Biochemist: An arginine sits in a loop just ahead of the target's last strand. What surrounds it? The protein belongs to the dienelactone hydrolase family and comes from Actinomycetes.

Target: MATVTTRTVQYHADGLTMAGHLALPAGDDRRPAVLLGPEGPGLSDVERRRAEALAELGYVTLAFDLHGGQYLADPEAMLARCMPLLDDPIRMRDIGYAALDVLRAEPRTDPGRIAAIGYGTGGAIALELGRAGVDLRAIATSMD

Starting binder: LYFNLKYKNKKEKEEQLEKFKKQYKEFYDSEDFEDFEDFFDFEDYEFILELIEYFINVDVPEESTVTVILYPKR

Computed backbone of the complex, before any changes:
Amino acid sequence: MATVTTRTVQYHADGLTMAGHLALPAGDDRRPAVLLGPEGPGLSDVERRRAEALAELGYVTLAFDLHGGQYLADPEAMLARCMPLLDDPIRMRDIGYAALDVLRAEPRTDPGRIAAIGYGTGGAIALELGRAGVDLRAIATSMD
Amino acid sequence: LYFNLKYKNKKEKEEQLEKFKKQYKEFYDSEDFEDFEDFFDFEDYEFILELIEYFINVDVPEESTVTVILYPKR
């Protein structure tokens, strides 16, 4: 049975101190890695559990943060934060680049096998990384 | 490589996923192109397949539009 370990990783993006959720698979070897983008309200226990599930499959996974350690449950607050981001490719890339740099700095990450997945705002950021030409092997996004 | 999977229920999701898996395998099995295999080995194939199957089956609703973009090694 694989034992997944997790930790919060602080990093800077978009003028904020972000708090990502890093999940590591069992063992000490390098593994393929996944950058996981949260829905508009931001990083929640849903995204943390998704990252942990991917680590159980053997992937180093970072669920990245959008809102400086905050979860924006109020729809008006969430839209006020996310709508300007969705109109600003430069800010979306800044958020994505910072998260990707964290994942790449993790010793357990195989830098040649990184993929990004995401939902809503996190999906838009993942797609923007693809447009920027970053070295990702795959991008998958879901839109209702 | 670009895939767009659109489905409105569980049956369509399963059909779209099987279509993706078939197209992805056919792409991988086009081994006559040696240059491609230098950029996309079996471990890459398995990683991406497992991730996309997990994403679609476990993490997305049964009515969704899923975009998948695949990249060769750089």
């Amino acid at each position: 049975m694989a034992t997944v370990t997790t930790r919060t990783v602080q990093y800077h993006a978009d003028g904020l101190t972000m708090a990502g959720h890093l999940a590591l698979p069992a063992g000490d070897d390098r593994r393929p890695a996944v950058l996981l983008g949260p829905e508009g309200p931001g990083l929640s226990d849903v995204e943390r559990r998704r990252a942990e599930a991917l680590a159980e499959l053997g992937y180093v996974t970072l669920a990245f943060d959008l809102h400086g350690g905050q979860y924006l449950a109020d729809p008006e607050a969430m839209l006020a934060r996310c709508m300007p981001l969705l109109d600003d490719p430069i800010r979306m890339r800044d958020i994505g680049y910072a998260a990707l740099d964290v994942l790449r700095a993790e010793p357990r990450t195989d830098p040649g096998r990184i993929a990004a997945i995401g939902y809503g705002t996190g999906g838009a950021i993942a797609l923007e990384l693809g447009r920027a030409g970053v070295d990702l092997r795959a991008i998958a996004t879901s839109m209702d | 490589l670009y895939f767009n999977l659109k489905y409105k229920n569980k049956k369509e999701k399963e059909e779209q996923l099987e279509k993706f898996k078939k197209q992805y395998k056919e792409f991988y099995d086009s081994e006559d192109f040696e240059d491609f295999e230098d950029f996309f080995d079996f471990e890459d194939y398995e990683f991406i397949l497992e991730l996309i199957e997990y994403f679609i089956n476990v993490d997305v609703p049964e009515e969704s539009t899923v975009t998948v973009i695949l990249y060769p090694k750089r």

Structural biologist: That is R137. The binder's second strand pairs with the target's backbone from there to M143, while its second helix covers a largely nonpolar face alongside. Every structure and binding outcome here is a computer prediction rather than a measurement.

Biochemist: Each step alters the template, the best design so far. What does V68I do?

Structural biologist: It ranks about the same. Either side chain on this strand only grazes target I139 and A140, so the extra methyl seems to add little.

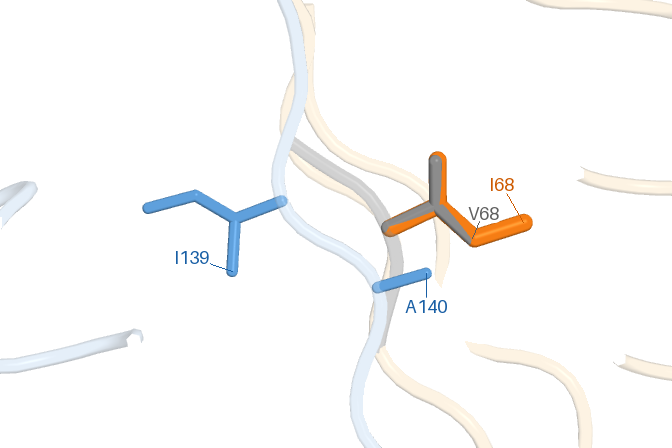
V68I near target I139 and A140, with the old side chain gray, the new one orange and the target blue. These views use one predicted model apiece and draw its polar contacts as dashes; some don't hold up in repeat predictions, and the text doesn't count them.

Biochemist: And K73R, in the binder's tail?

Structural biologist: Predicted affinity holds level. Both residues lie against target R137 and keep a positive charge near target R113.

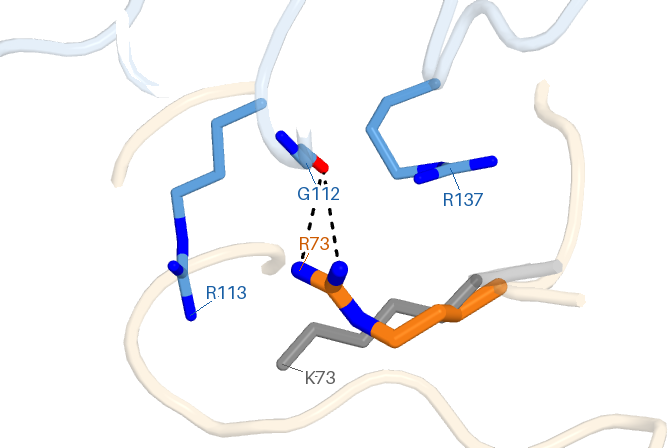
K73R beside target R113 and R137.

Biochemist: What about F47M with P72Q?

Structural biologist: The pair ranks worse. On the helix, F47 covers target P32, Y59, R113 and A115, and methionine trades A115 for R137. In the tail, Q72 gains a backbone hydrogen bond to R137. Losing the ring may be the cost, but neither change is tested alone.

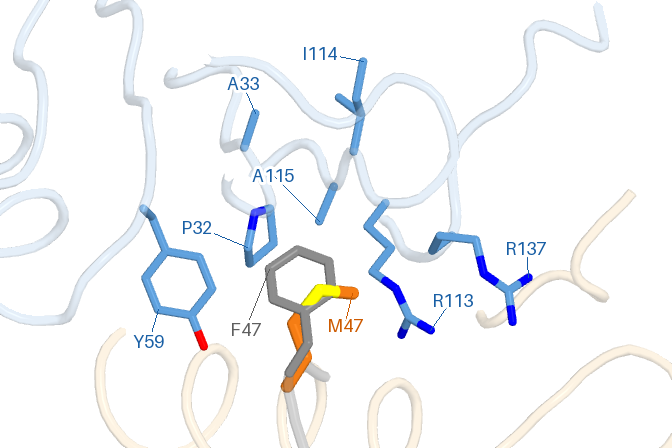
F47M among target P32, Y59, R113, A115 and R137.

Biochemist: L51Y, further along the helix?

Structural biologist: Predicted affinity is far lower. Leucine rests on target V34 and I117. Tyrosine adds contacts, including hydrogen bonds to the target's backbone, but binder D41 and D44 lose their salt bridges to target R113. The ring is probably too bulky for the helix to sit as before.

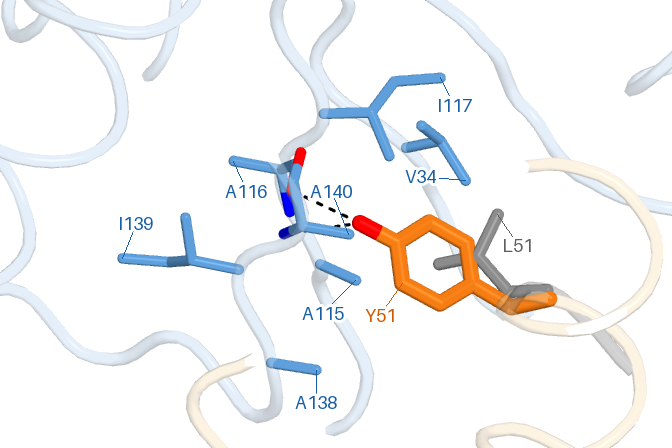
L51Y against target V34, A115, I117 and A140.

Biochemist: How does F47Y fare?

Structural biologist: About level with the template. The ring still covers target P32, Y59 and R113, and a new hydrogen bond to R113's backbone may offset losing A115.

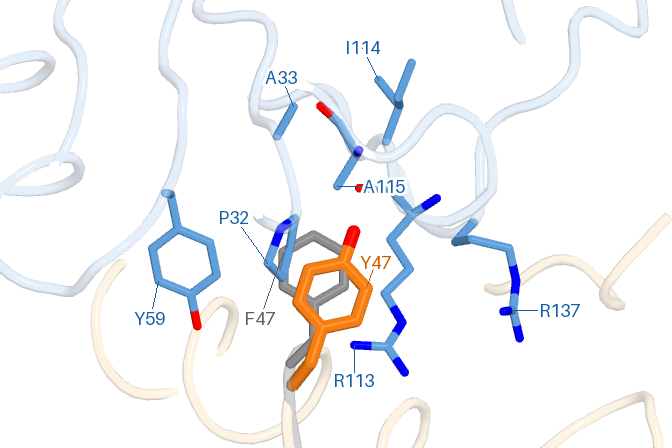
F47Y with target P32, Y59 and R113.

Biochemist: And L70A, on the strand?

Structural biologist: It ranks worse. Leucine leans on target A138, which alanine hardly reaches, so some nonpolar burial is probably lost.

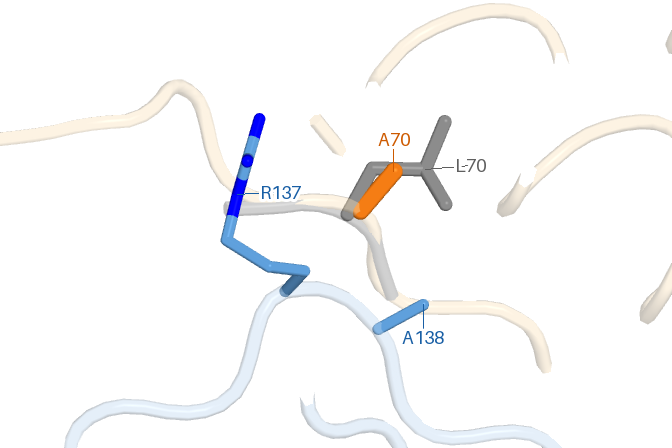
L70A near target R137 and A138.

Biochemist: L70I, at the same position?

Structural biologist: Predicted affinity is higher, making this the new template. Isoleucine also only skims target R137 and A138, so contacts don't explain the gain. Perhaps it keeps leucine's bulk while its branching suits a strand.

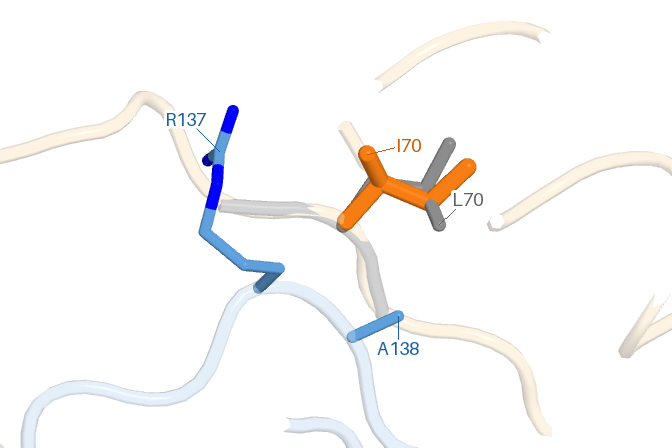
L70I near target R137 and A138.

Biochemist: What happens with F40Q?

Structural biologist: The ranking hardly moves. The loop phenylalanine lies against target R137 and glutamine makes no lasting contact, so that touch looks dispensable.

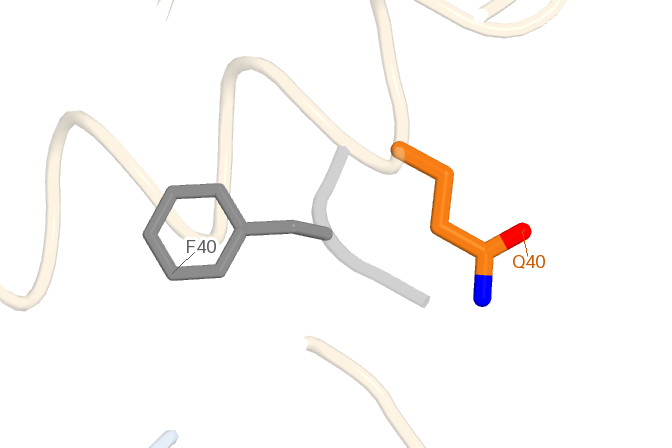
F40Q, with the old binder laid onto the new pose and no target residue close enough to draw.

Biochemist: And F40Y, T65V and I70V together?

Structural biologist: They rank worse. Y40 leaves target R137, V65 keeps the backbone pairing with target M143, and V70 remains at the margin. Binder D59 and Y71 also lose contacts, but no single change can be blamed.

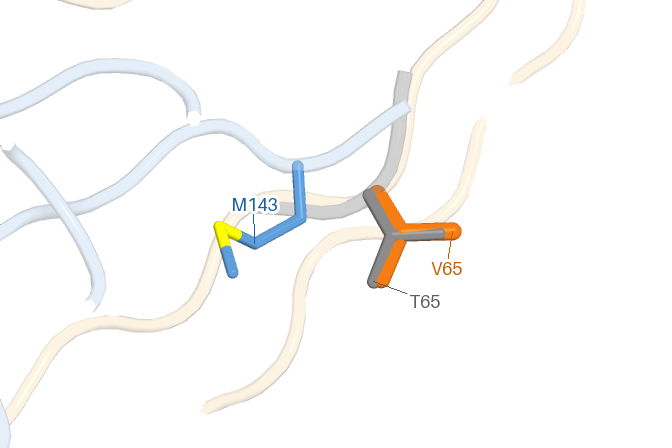
T65V opposite target M143.

Biochemist: What does I52R do to the helix?

Structural biologist: The design ranks far worse. Isoleucine just brushes target A140, and with arginine no reliable complex is predicted. A charge may be hard to accommodate beside this nonpolar face.

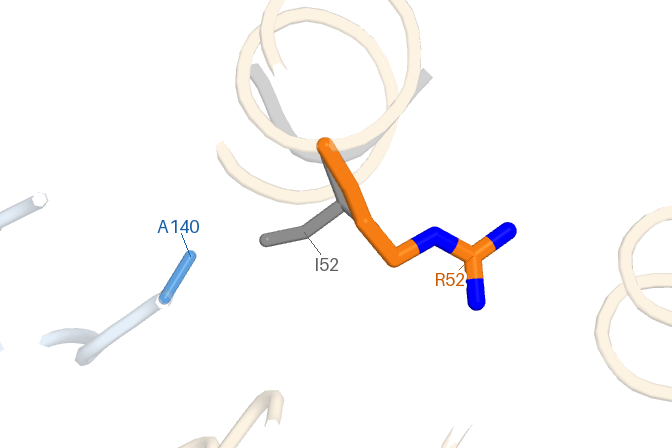
I52R near target A140.

Biochemist: P61S, in the loop between helix and strand?

Structural biologist: That ranks better and is carried forward. Proline scarcely meets target S142, whereas serine hydrogen-bonds to target D144. Binder Y54 and F55 gain contacts, while binder D59 loses its salt bridge to target R50 and its hydrogen bond to Y119. A more flexible loop may let the helix resettle.

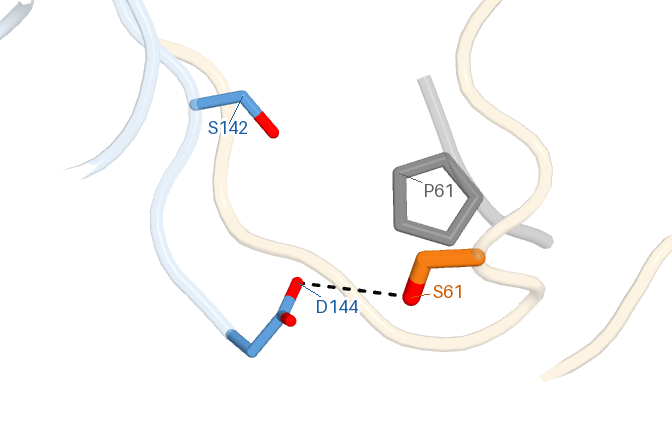
P61S beside target S142 and D144.

Biochemist: And N57D?

Structural biologist: Predicted affinity is essentially unchanged. Late in the helix, neither residue makes steady contact with the target.

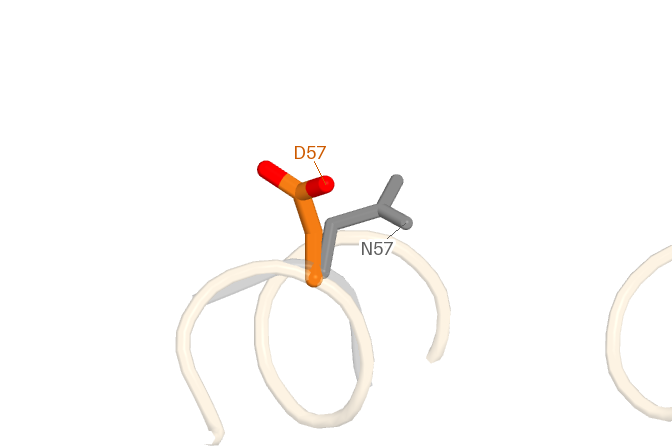
N57D, with no target residue close enough to draw.

Biochemist: How about Y71F, just past the strand?

Structural biologist: It ranks much the same. Phenylalanine keeps the packing on target L136, R137 and I139 and the backbone pairing with R137, so the hydroxyl appears optional.

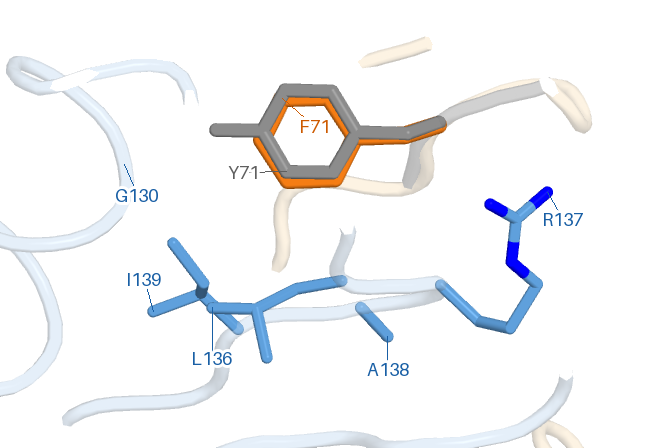
Y71F against target L136, R137 and I139.

Biochemist: Then F55Y, S64G and I70P?

Structural biologist: Predicted affinity is far lower. Y55 stays on the patch around target I117 and Y119 but pushes a hydroxyl into it. G64 gives up serine's hydrogen bonds to target S142 and M143. P70 remains marginal, though proline generally disrupts strands. Any of the three could contribute.

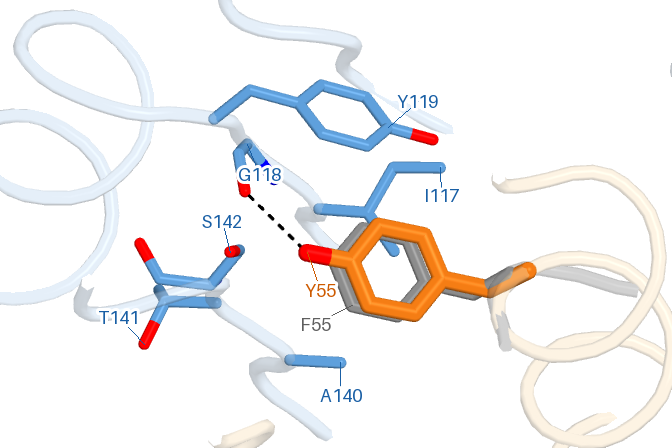
F55Y over target I117, Y119, A140 and S142.

Biochemist: What about I52M?

Structural biologist: It ranks alongside the template. Methionine settles more fully on target A140, without evident benefit. Since arginine fares so differently, the position seems to tolerate length but not a positive charge.

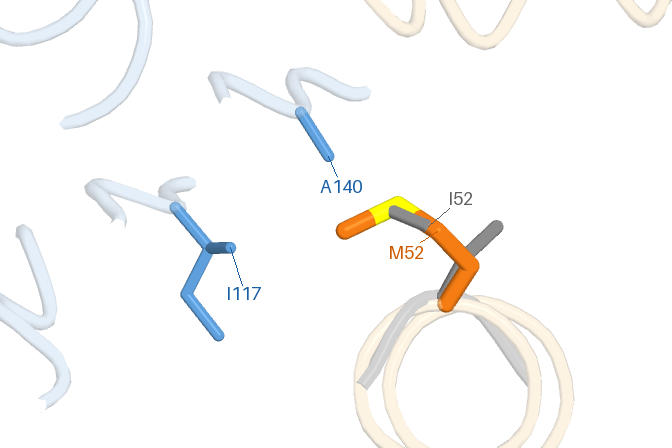
I52M near target I117 and A140.

Biochemist: And I48D, a helical turn earlier?

Structural biologist: That ranks far worse. Isoleucine packs against target R137 and A138. Aspartate forms a salt bridge with R137 instead, while binder D44 loses its own and F39 loses a backbone hydrogen bond there. It apparently displaces existing partners while sacrificing nonpolar cover.

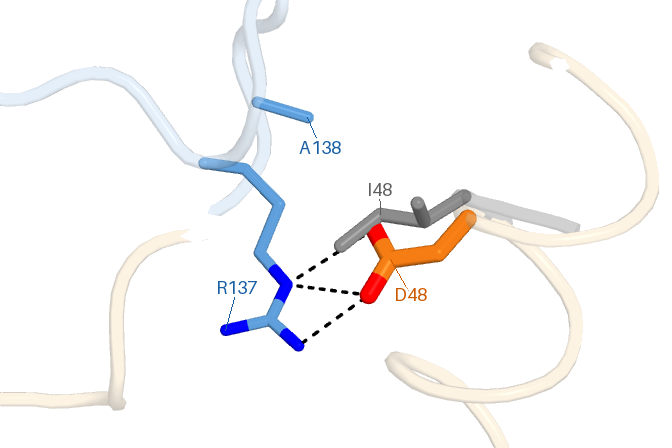
I48D beside target R137 and A138.

Biochemist: What comes of L51V, V58S and T65E?

Structural biologist: Predicted affinity is higher, and all three enter the template. V51 keeps target V34 and I117 and adds target Y59. At the helix's end, V58 hardly reaches target R50 and Y119, while serine hydrogen-bonds to both. E65 retains the backbone pairing with target M143. A snugger helix and new polar bonds are plausible reasons, but the credit can't be divided.

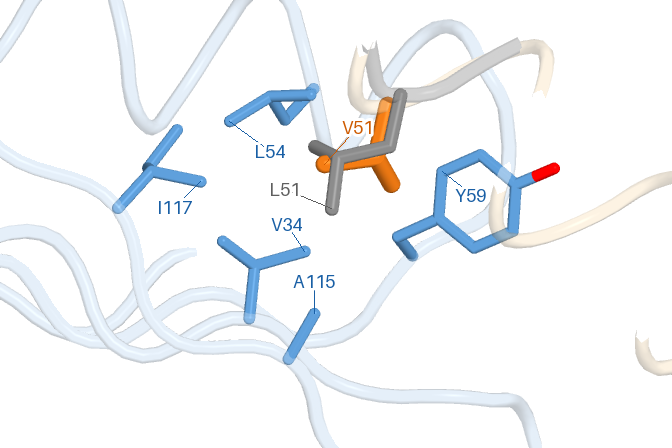
L51V among target V34, Y59 and I117.

Biochemist: And F55D with V66I?

Structural biologist: Together they rank far worse. F55 spans target I117 to Y119 and A140 to S142, whereas aspartate reaches only I117 and Y119. On the strand, I66 touches target S142 as valine does. Replacing a broad ring with a charge is the likelier cause, though it isn't isolated.

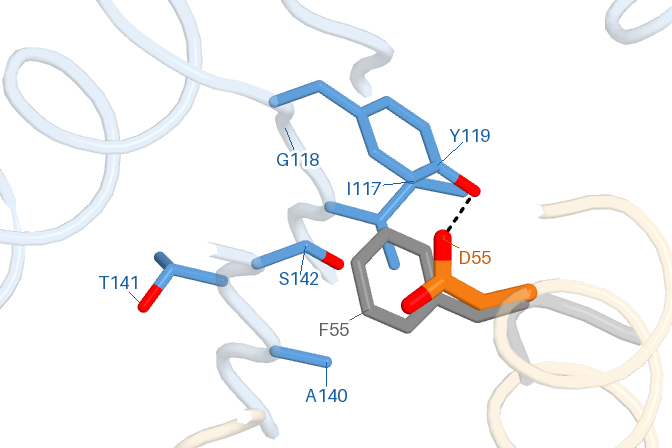
F55D over target I117, Y119, A140 and S142.

Biochemist: What about L1V with D59I?

Structural biologist: This ranks better and becomes the template. Neither residue at the binder's first position holds any target contact. In the loop, D59 lies on target Y119, while isoleucine moves to S142, and binder S61 and S64 hydrogen-bond to target D144. Removing a negative charge near D144 may help, though the two changes are only seen together.

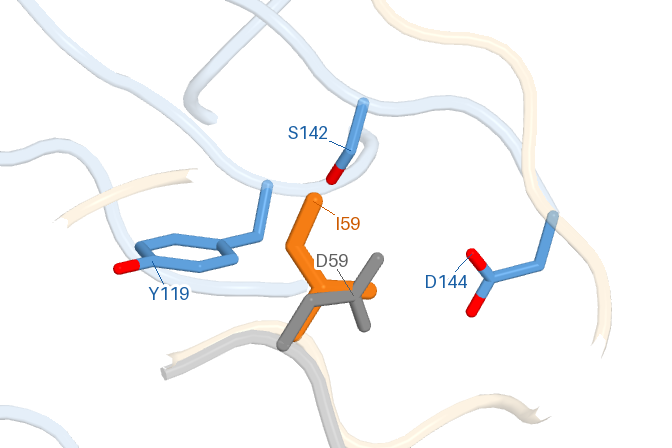
D59I with target Y119, S142 and D144.

Biochemist: Which design is best overall?

Structural biologist: That last one, which ranks far better than the start and has a confidently predicted interface. It carries L1V, L51V, V58S, D59I, P61S, T65E and L70I.

Final binder: VYFNLKYKNKKEKEEQLEKFKKQYKEFYDSEDFEDFEDFFDFEDYEFILEVIEYFINSIVSEESEVTVIIYPKR

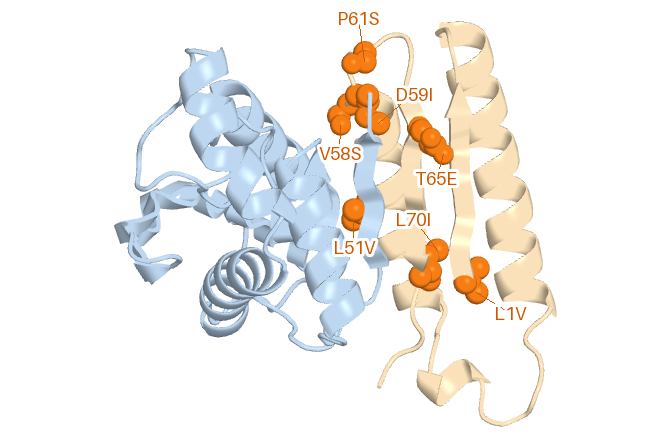
The whole final complex, target pale blue and binder pale orange, with side chains that differ from the start as orange spheres.

Biochemist: So what does this target want from a binder?

Structural biologist: The predictions favor a nonpolar helix face beside a paired strand. On the binder's helix, that means aromatic rings at 47, 54 and 55, a modest aliphatic residue at 51, and nonpolar side chains at 48 and 52. Binder positions 65, 67, 69 and 71 pair with the target's backbone, with isoleucine preferred at 70 and either tested ring acceptable at 71.

Polar contacts edge this core. Binder D41, E43 and D44 meet target R113, with D44 also bridging to R137, while serines at 58, 61 and 64 reach target Y119 and D144. The predictions argue against tyrosine at binder position 51, aspartate at 48, arginine at 52 and alanine at 70, and less directly against aspartate at 55 or proline in the strand. An added hydrogen bond or salt bridge doesn't appear to repay disturbing the packed core.